# Residue replacements in a minibinder against an Actinomycetes DNA-binding protein

The target was a DNA-binding protein from Actinomycetes, or possibly one domain of it.

Target sequence: MTEDRAAVPPSDLTPRIGKVATRELAHHGYTRYEDLTRATAKELLAIHGVGPTSIRILGEELAERGSGFREG

Starting binder sequence: MEELLKEFEEFLKIQKKIFNLIKGLFSKKAIKKFKKQIREIKKLMKALKESDGENEEEIIRELEKAMTKLSQFLRTLIIIAKAKKEESD

Backbone model:
């Protein structure tokens, strides 16, 4: 809900994606790597500040954890 | 039951073929993660084969979760490979 966005929790995501991508992902409810397993790469690319480089970096982090984006 | 196990075995065969095509692009860590997930699925398949019926739904649910996780893992490796190619071009 929008109330949670006003008090955006700290993100566990790698700082390598930059401050903009980190903030925008958090606003959409993506602050932990398990959150990313519920979204497709296409859905994440639609978020402002999240581009192909961010998706590669997040994909690498997910793969290191033995997981991945949702299929689709 | 035997048909379901055959489907799970076919799934693993396909995932192994896909991974073998791309494994040269990834680290020993990724290879270890893939092998660990294969072992988990095989363990669950063995448990299903030896089940006497009462636990079958739970085991099938865990198998489907593990198969989804493996498929997501492999798909993400493909996404990484594609992204690296675009960065090189």
């Amino acid at each position: 809900m929008t109330e949670d966005r006003a008090a955006v929790p700290p993100s566990d995501l790698t700082p390598r994606i930059g401050k903009v991508a980190t903030r925008e992902l958090a606003h959409h409810g993506y602050t932990r790597y398990e959150d990313l397993t519920r979204a497709t790469a296409k859905e994440l690319l639609a978020i402002h500040g999240v581009g192909p480089t961010s998706i590669r970096i997040l994909g690498e982090e997910l793969a290191e954890r033995g997981s991945g984006f949702r299929e689709g | 039951m035997e048909e379901l196990l055959k489907e799970f075995e076919e799934f693993l065969k396909i995932q192994k073929k896909i991974f073998n095509l791309i494994k040269g692009l990834f680290s020993k860590k990724a290879i270890k993660k893939f092998k660990k997930q294969i072992r988990e699925i095989k363990k669950l398949m063995k448990a299903l084969k030896e089940s006497d019926g009462e636990n079958e739904e739970e085991i099938i649910r865990e198998l489907e979760k593990a198969m989804t996780k493996l498929s997501q893992f492999l798909r993400t490796l493909i996404i990484i490979a594609k992204a690296k190619k675009e960065e090189s071009d």

All structures and binding effects below came from computation rather than measurement.

## Q to L at position 15 and Q to N at position 72

The L15/N72 variant was predicted to be a worse binder than the starting design, which served as the initial reference. Position 15, in helix 1, made no lasting target contact with either residue. In helix 3, Q72 had rested against target G68 and R70, whereas the shorter N72 met F69 and R70 and hydrogen-bonded to the E71 backbone. Binder S71 lost its hydrogen bond to target E71, a possible cost that could not be assigned to either replacement.

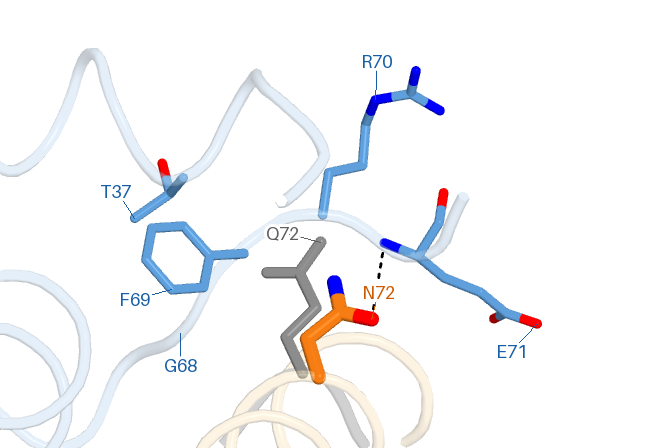
Q to N at binder position 72 beside target G68, F69, R70 and E71, with the old side chain gray, the new one orange and target residues blue. Each close-up shows one of several predicted models, with close polar atoms joined by dashes; the description keeps to bonds found in a majority of the models.

## Q to R at position 72 and A to E at position 83

The R72/E83 variant was expected to lose much of the reference's affinity. It could not be placed reliably on the target, so its contacts were unknown. Both replacements put larger, charged side chains into the interface, and R72 may have been repelled by target R70, which Q72 had touched.

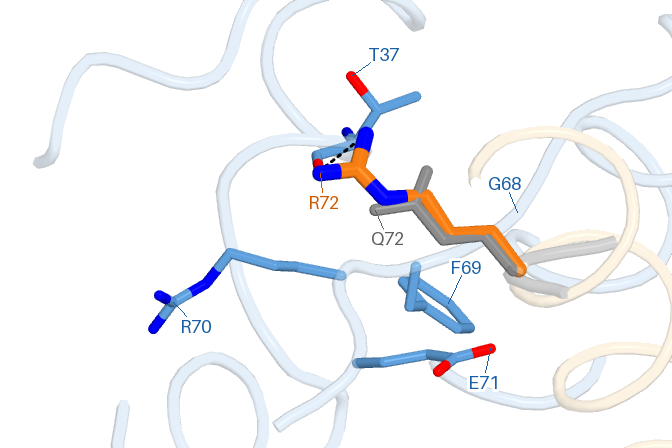
Q to R at binder position 72, with target G68, F69, R70 and E71.

## I to L at position 80

This replacement in helix 3 was computed to weaken binding. Like I80, L80 lay against target G59 and E60, but it also reached R56, while binder A83 and E87 no longer nestled against that arginine. Moving the side-chain branch outward may have disturbed the fit further along the helix.

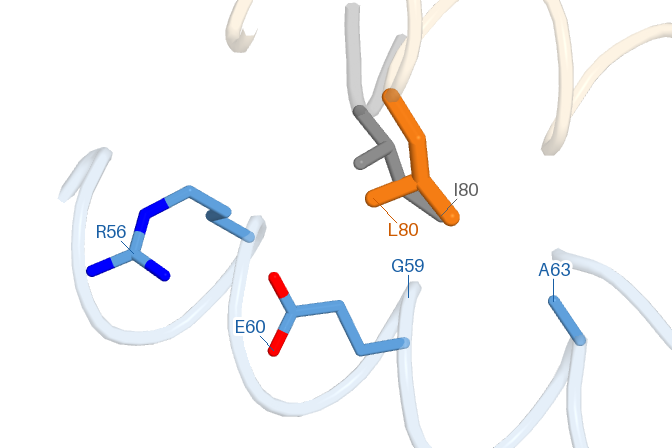
I to L at binder position 80, with target R56, G59, E60 and A63.

## L to I at position 77

The I77 variant was predicted to be a far better binder and became the reference. Both leucine and isoleucine only grazed target A63. The gains lay further along helix 3, where binder I79 now met target A41 and F69, and binder A83 met target P52. The β-branched isoleucine probably acted indirectly, seating the helix so that these nonpolar surfaces came together.

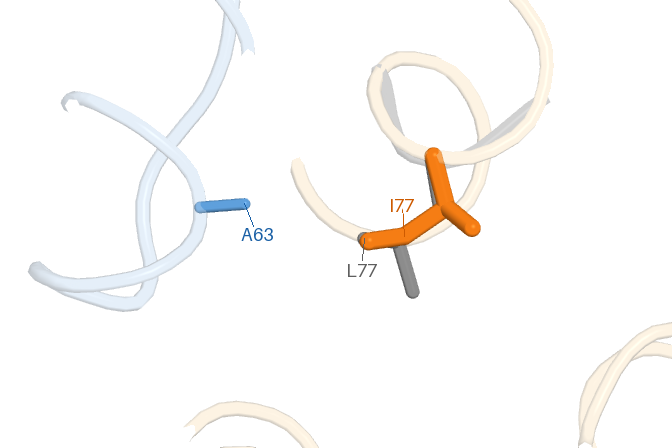
L to I at binder position 77, with target A63.

## K to A at position 33, Q to N at position 37 and R to N at position 75

The A33/N37/N75 variant was expected to gain affinity, and all three replacements were carried forward. In helix 2, K33 had leaned on target R65 and G66, whereas A33 just brushed A63, E64 and G66. N37 retained the hydrogen bond from Q37 to the target G66 backbone, and N75 touched target E71 as R75 had. Shorter side chains may have allowed a closer approach, although no single contribution was isolated.

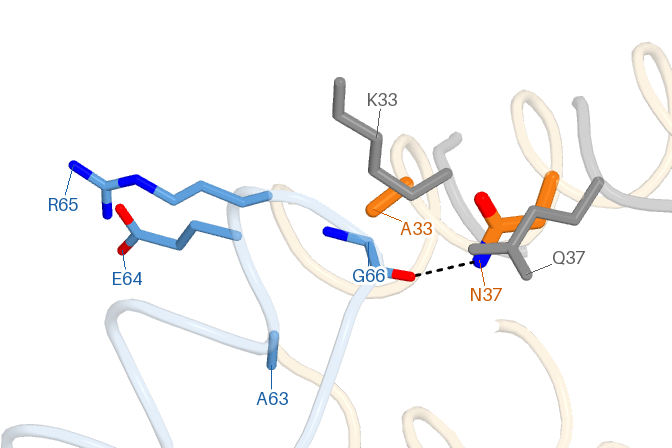
K to A at binder position 33 and Q to N at position 37, with target A63, E64, R65 and G66.

## Q to E at position 72 and K to E at position 84

Together, these replacements were computed to weaken binding greatly. E72 kept the contacts of Q72 with target F69 and R70 but exchanged G68 for E71, and E84 stayed against target R56. Binder K69 lost target G66, and binder A83 lost target I55. Although both glutamates touched arginines, neither formed a salt bridge, and the added negative charge may have been unfavorable near target E60 and E71.

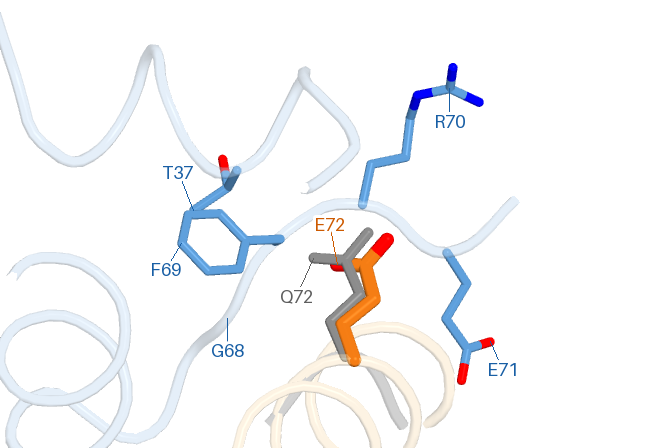
Q to E at binder position 72, with target G68, F69, R70 and E71.

## K to R at position 69 and Q to N at position 72

The R69/N72 variant was predicted to bind about as well as the reference and was not adopted. R69 preserved the charge of K69 and its contacts with target G66 and S67. N72 covered target G68, F69 and R70 like the glutamine, and hydrogen-bonded to the E71 backbone. Either amide thus appeared acceptable in this setting.

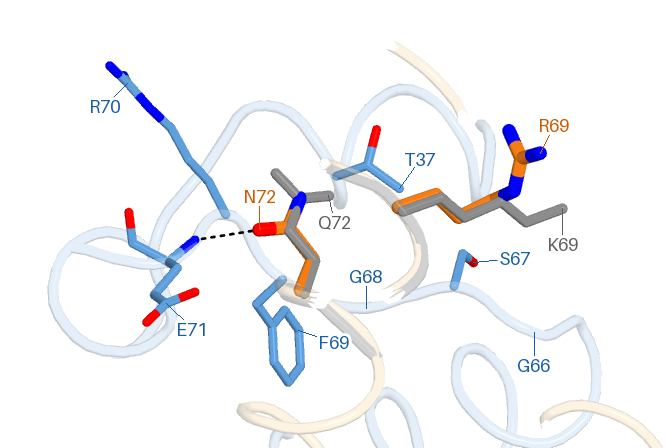
Q to N at binder position 72 and K to R at position 69, with target G66 through E71.

## F to Y at position 34 and F to S at position 73

The Y34/S73 variant was expected to gain affinity and became the reference. Position 34 had no persistent target contact before or after. S73 kept the contacts of F73 with target G66 and S67 but gave up A63, which binder A30 now touched. New hydrogen bonds joined binder S27 to target E64 and binder Q72 to the target G68 backbone. Removing the ring at position 73 may have let the target loop settle closer, though Y34 could also have contributed.

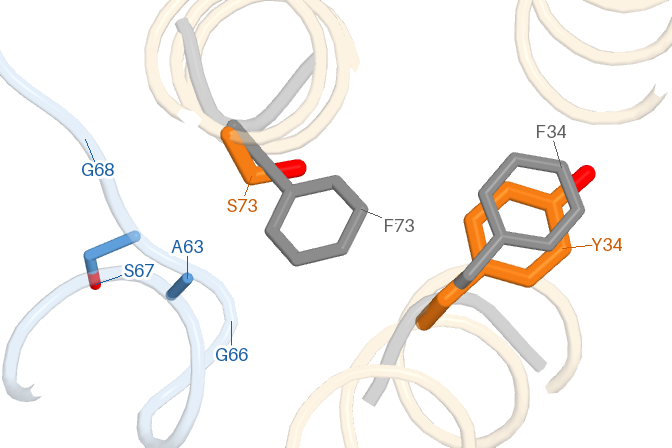
F to S at binder position 73 and F to Y at position 34, with target A63, G66, S67 and G68.

## K to Q at position 69, I to L at position 79 and S to A at position 88

These replacements were computed to weaken binding. Q69 hydrogen-bonded to the target G66 backbone but left S67, and L79 kept target A41 but left F69. Position 88 stayed clear of the target. Binder A83 lost target P52 and I55, and Q72 lost its bond to the target G68 backbone. These losses apparently outweighed the gains, which included a salt bridge from binder K84 to target E60.

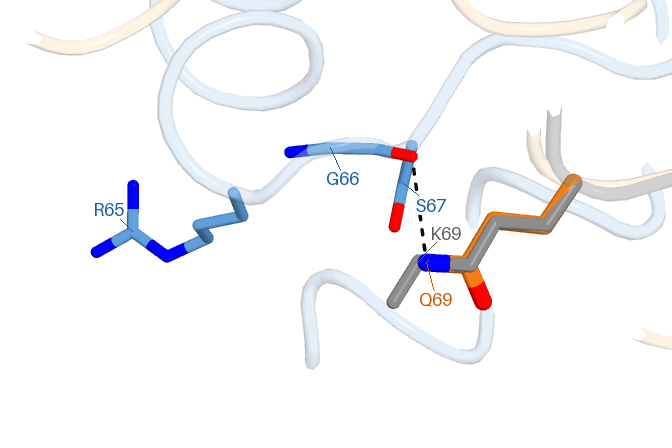
K to Q at binder position 69, with target R65, G66 and S67.

## S to K at position 71 and E to L at position 87

The K71/L87 variant was predicted to be a far worse binder than the reference. K71 replaced the serine's hydrogen bond to target E71 with a salt bridge. E87 had touched target P52, hydrogen-bonded to T53 and formed a salt bridge with R56, but nonpolar L87 retained only P52. Losing this polar anchor was a plausible cause, although binder Q72 also lost its hydrogen bonds to target G68 and E71.

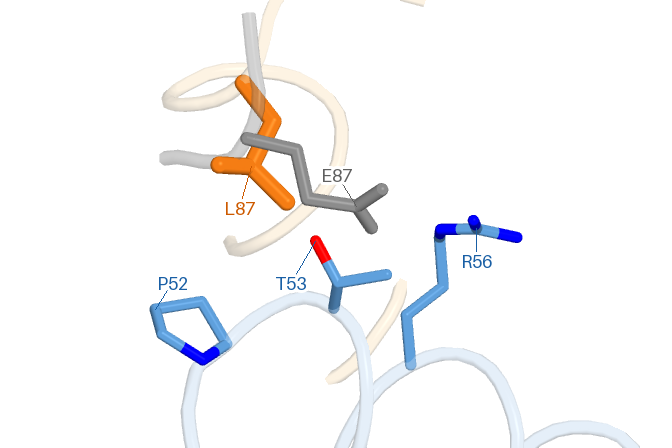
E to L at binder position 87, with target P52, T53 and R56.

## E to R at position 86

The R86 variant was expected to keep roughly the affinity of the reference, which was retained. Both residues rested on target P52, suggesting that this contact near the end of helix 3 depended little on charge.

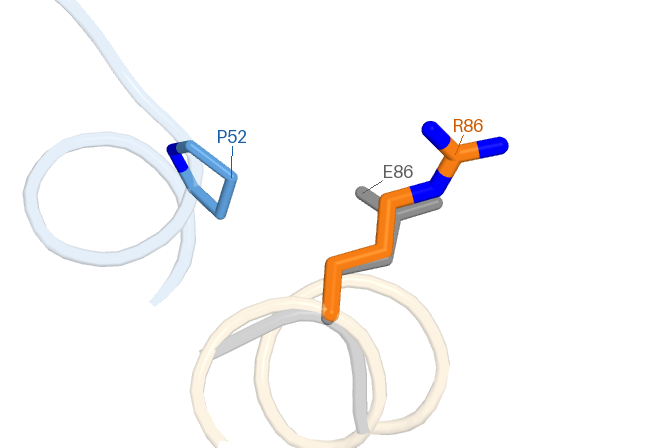
E to R at binder position 86, with target P52.

## N to D at position 37

This replacement was computed to leave binding essentially as it was and was not kept. D37 still touched target G66 but lost the backbone hydrogen bond, consistent with aspartate lacking a side-chain donor. New contacts may have compensated: binder A33 met target R65, and binder Q72 hydrogen-bonded to the target T37 backbone.

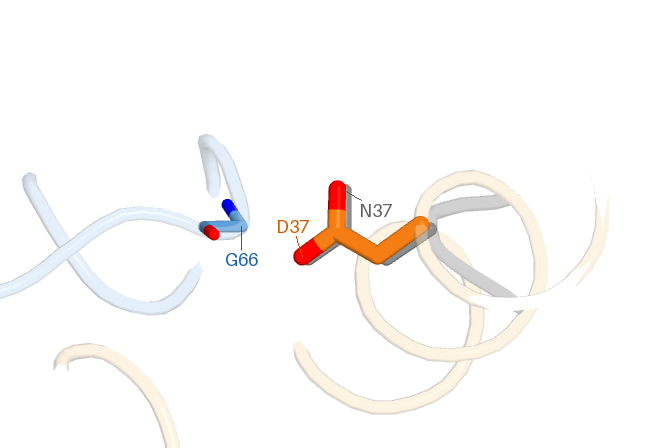
N to D at binder position 37, with target G66.

## A to L at position 33

The L33 variant was predicted to be a far worse binder than the reference. Where alanine had skimmed the surface, leucine pressed against target E64, R65 and G66. Binder A30 lost target A63, and binder N37 and Q72 lost their hydrogen bonds to the backbone of target G66 and G68. The branched bulk probably propped helix 2 away from the target.

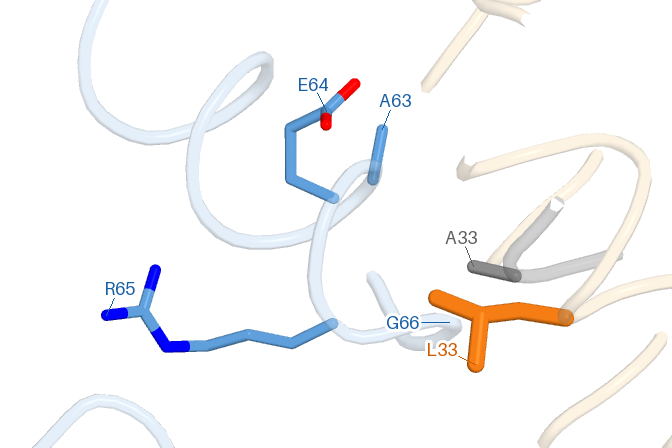
A to L at binder position 33, with target A63, E64, R65 and G66.

## K to V at position 84

The V84 variant was expected to lose considerable affinity. Valine still touched target R56, but binder A83 lost target P52 and I55, and binder E86 lost P52. Valine favors helices less than lysine and may have unsettled the end of helix 3. It also removed a positive charge near target E60, as the earlier glutamate had.

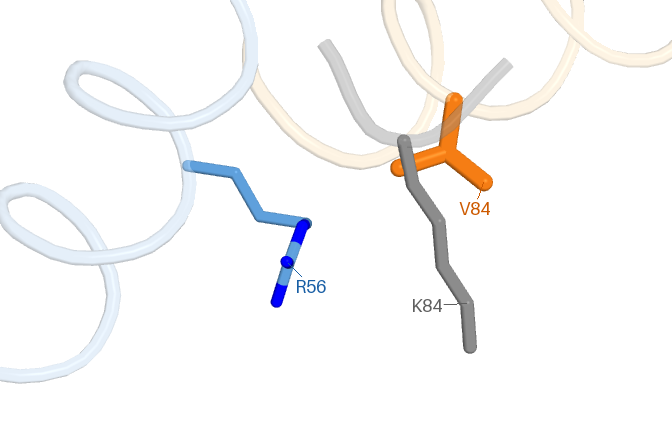
K to V at binder position 84, with target R56.

## A to Y at position 83

This replacement was computed to weaken binding. A83 had fitted against target P52, I55 and R56, whereas Y83 kept the first two and reached L45 in place of R56. Binder I79 lost target F69 and binder E86 lost target P52, suggesting that the ring was too large for the helix to stay fully seated.

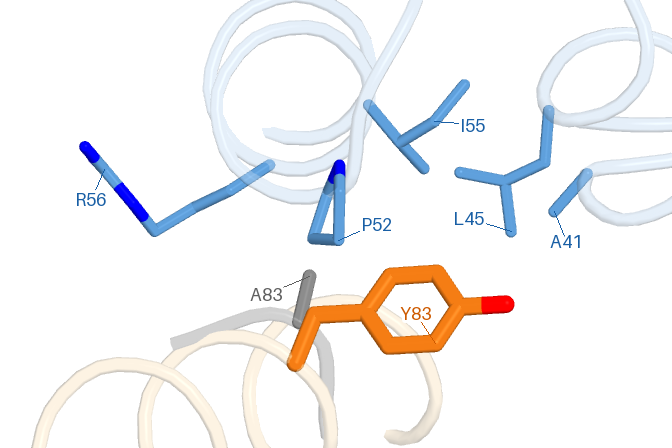
A to Y at binder position 83, with target L45, P52, I55 and R56.

## A to Y at position 30 and E to R at position 87

The Y30/R87 variant was predicted to be a far worse binder than the reference. Y30 stayed on target A63, but the nearby hydrogen bond from binder S27 to target E64 disappeared. R87 kept none of the glutamate's contacts with target P52, T53 and R56. Repulsion from R56 was a likely factor, though crowding by Y30 could not be excluded.

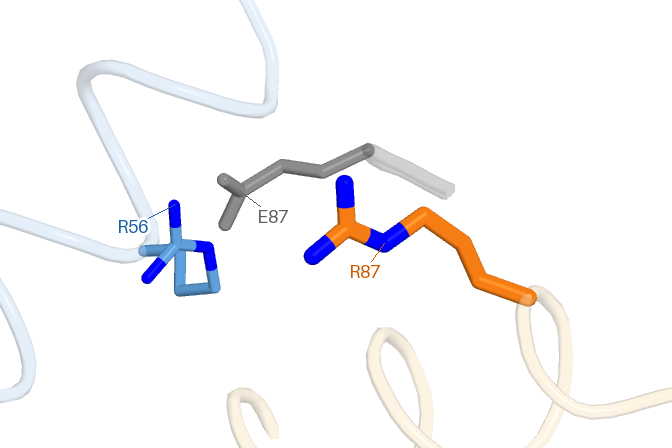
E to R at binder position 87 with target R56, the old binder laid onto the new pose.

## I to M at position 79 and I to Y at position 80

The M79/Y80 variant was expected to suffer a large loss of affinity. M79 retained target A41 and F69, while Y80 added R56 to the isoleucine's contacts with G59 and E60. Binder Q72 lost its hydrogen bonds to target G68 and E71, and binder A83 lost target P52. A ring over the flat surface at G59 may have lifted the helix, but the two replacements were not separated.

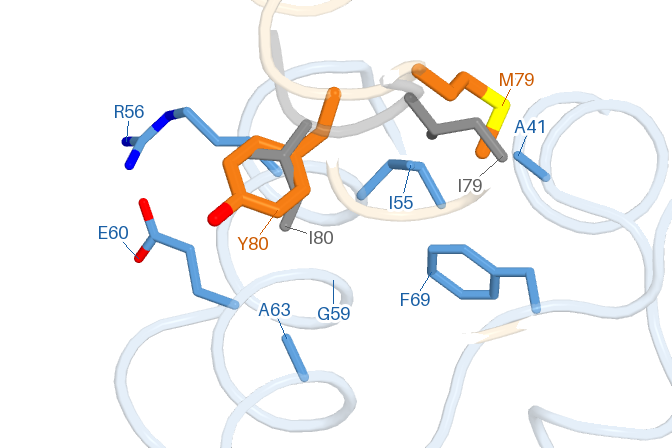
I to Y at binder position 80 and I to M at position 79, with target A41, R56, G59, E60 and F69.

## I to K at position 80, E to D at position 86 and E to D at position 87

These replacements were computed to weaken binding severely, and no dependable arrangement of the complex emerged. K80 put a charge where isoleucine had covered target G59 and E60, and the aspartates shortened side chains that had reached target P52, T53 and R56. Any of them could have been responsible.

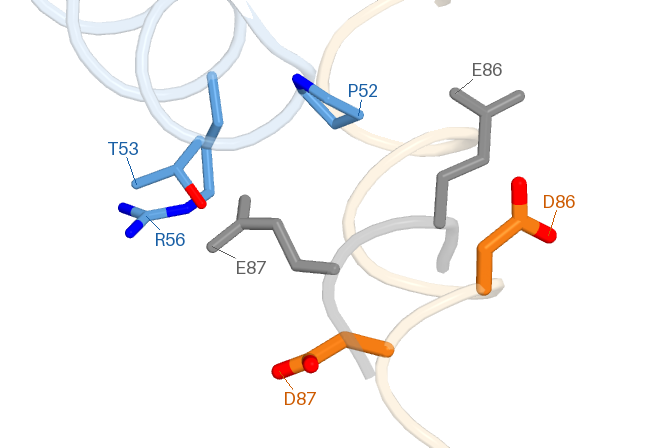
E to D at binder positions 87 and 86 with target P52, T53 and R56, the variant laid onto the earlier design's pose.

## N to Q at position 75

The Q75 variant was predicted to be about as good a binder as the reference and was not adopted. Both amides lay against target E71, and the extra length seemed tolerated, even though binder Q72 lost its hydrogen bond to the target G68 backbone.

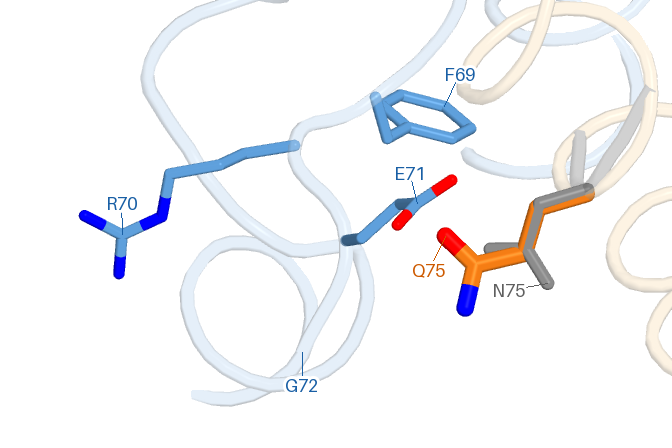
N to Q at binder position 75, with target F69, R70, E71 and G72.

## Final design and target preferences

The best design was the Y34/S73 variant, which also carried A33, N37, N75 and I77. It had a confidently modelled interface and was predicted to bind far better than the starting design.

Final binder sequence: MEELLKEFEEFLKIQKKIFNLIKGLFSKKAIKAYKKNIREIKKLMKALKESDGENEEEIIRELEKAMTKLSQSLNTIIIIAKAKKEESD

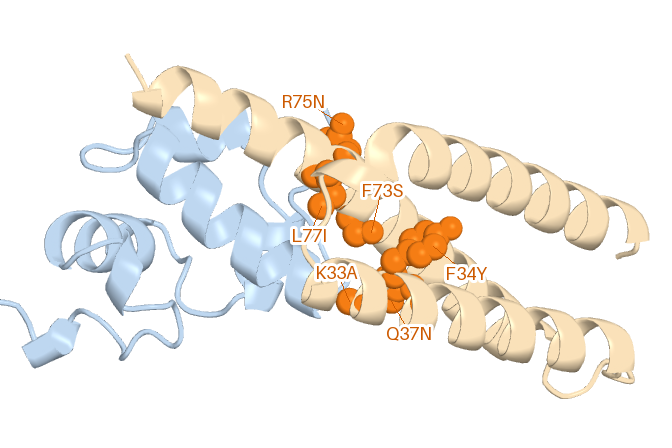
The whole final complex, with the target pale blue, the binder pale orange and side chains that differ from the start as orange spheres.

The predictions favored a closely seated helix 3. Binder I79 covered target A41 and F69, I80 covered G59 and E60, and the small A83 fitted against P52, I55 and R56, with I77 apparently supporting this arrangement. At the end of the helix, they favored K84 and an E87 able to reach target T53 and R56, although position 87 was only changed alongside others.

Along the target's loop from G66 to E71, the favored binder residues were mostly neutral and polar: N37, S71, S73, an amide at positions 72 and 75, and T76, which bonded to the F69 backbone and was never varied. Binder position 69 accommodated K or R, and the charge at positions 37 and 86 mattered little.

The predictions argued against added bulk at binder positions 33 and 83, leucine at 80 and valine at 84. Less directly, they disfavored a charge at 72 and any departure from I80 or E87. Extra contacts from one side chain generally did not pay when neighboring residues lost theirs.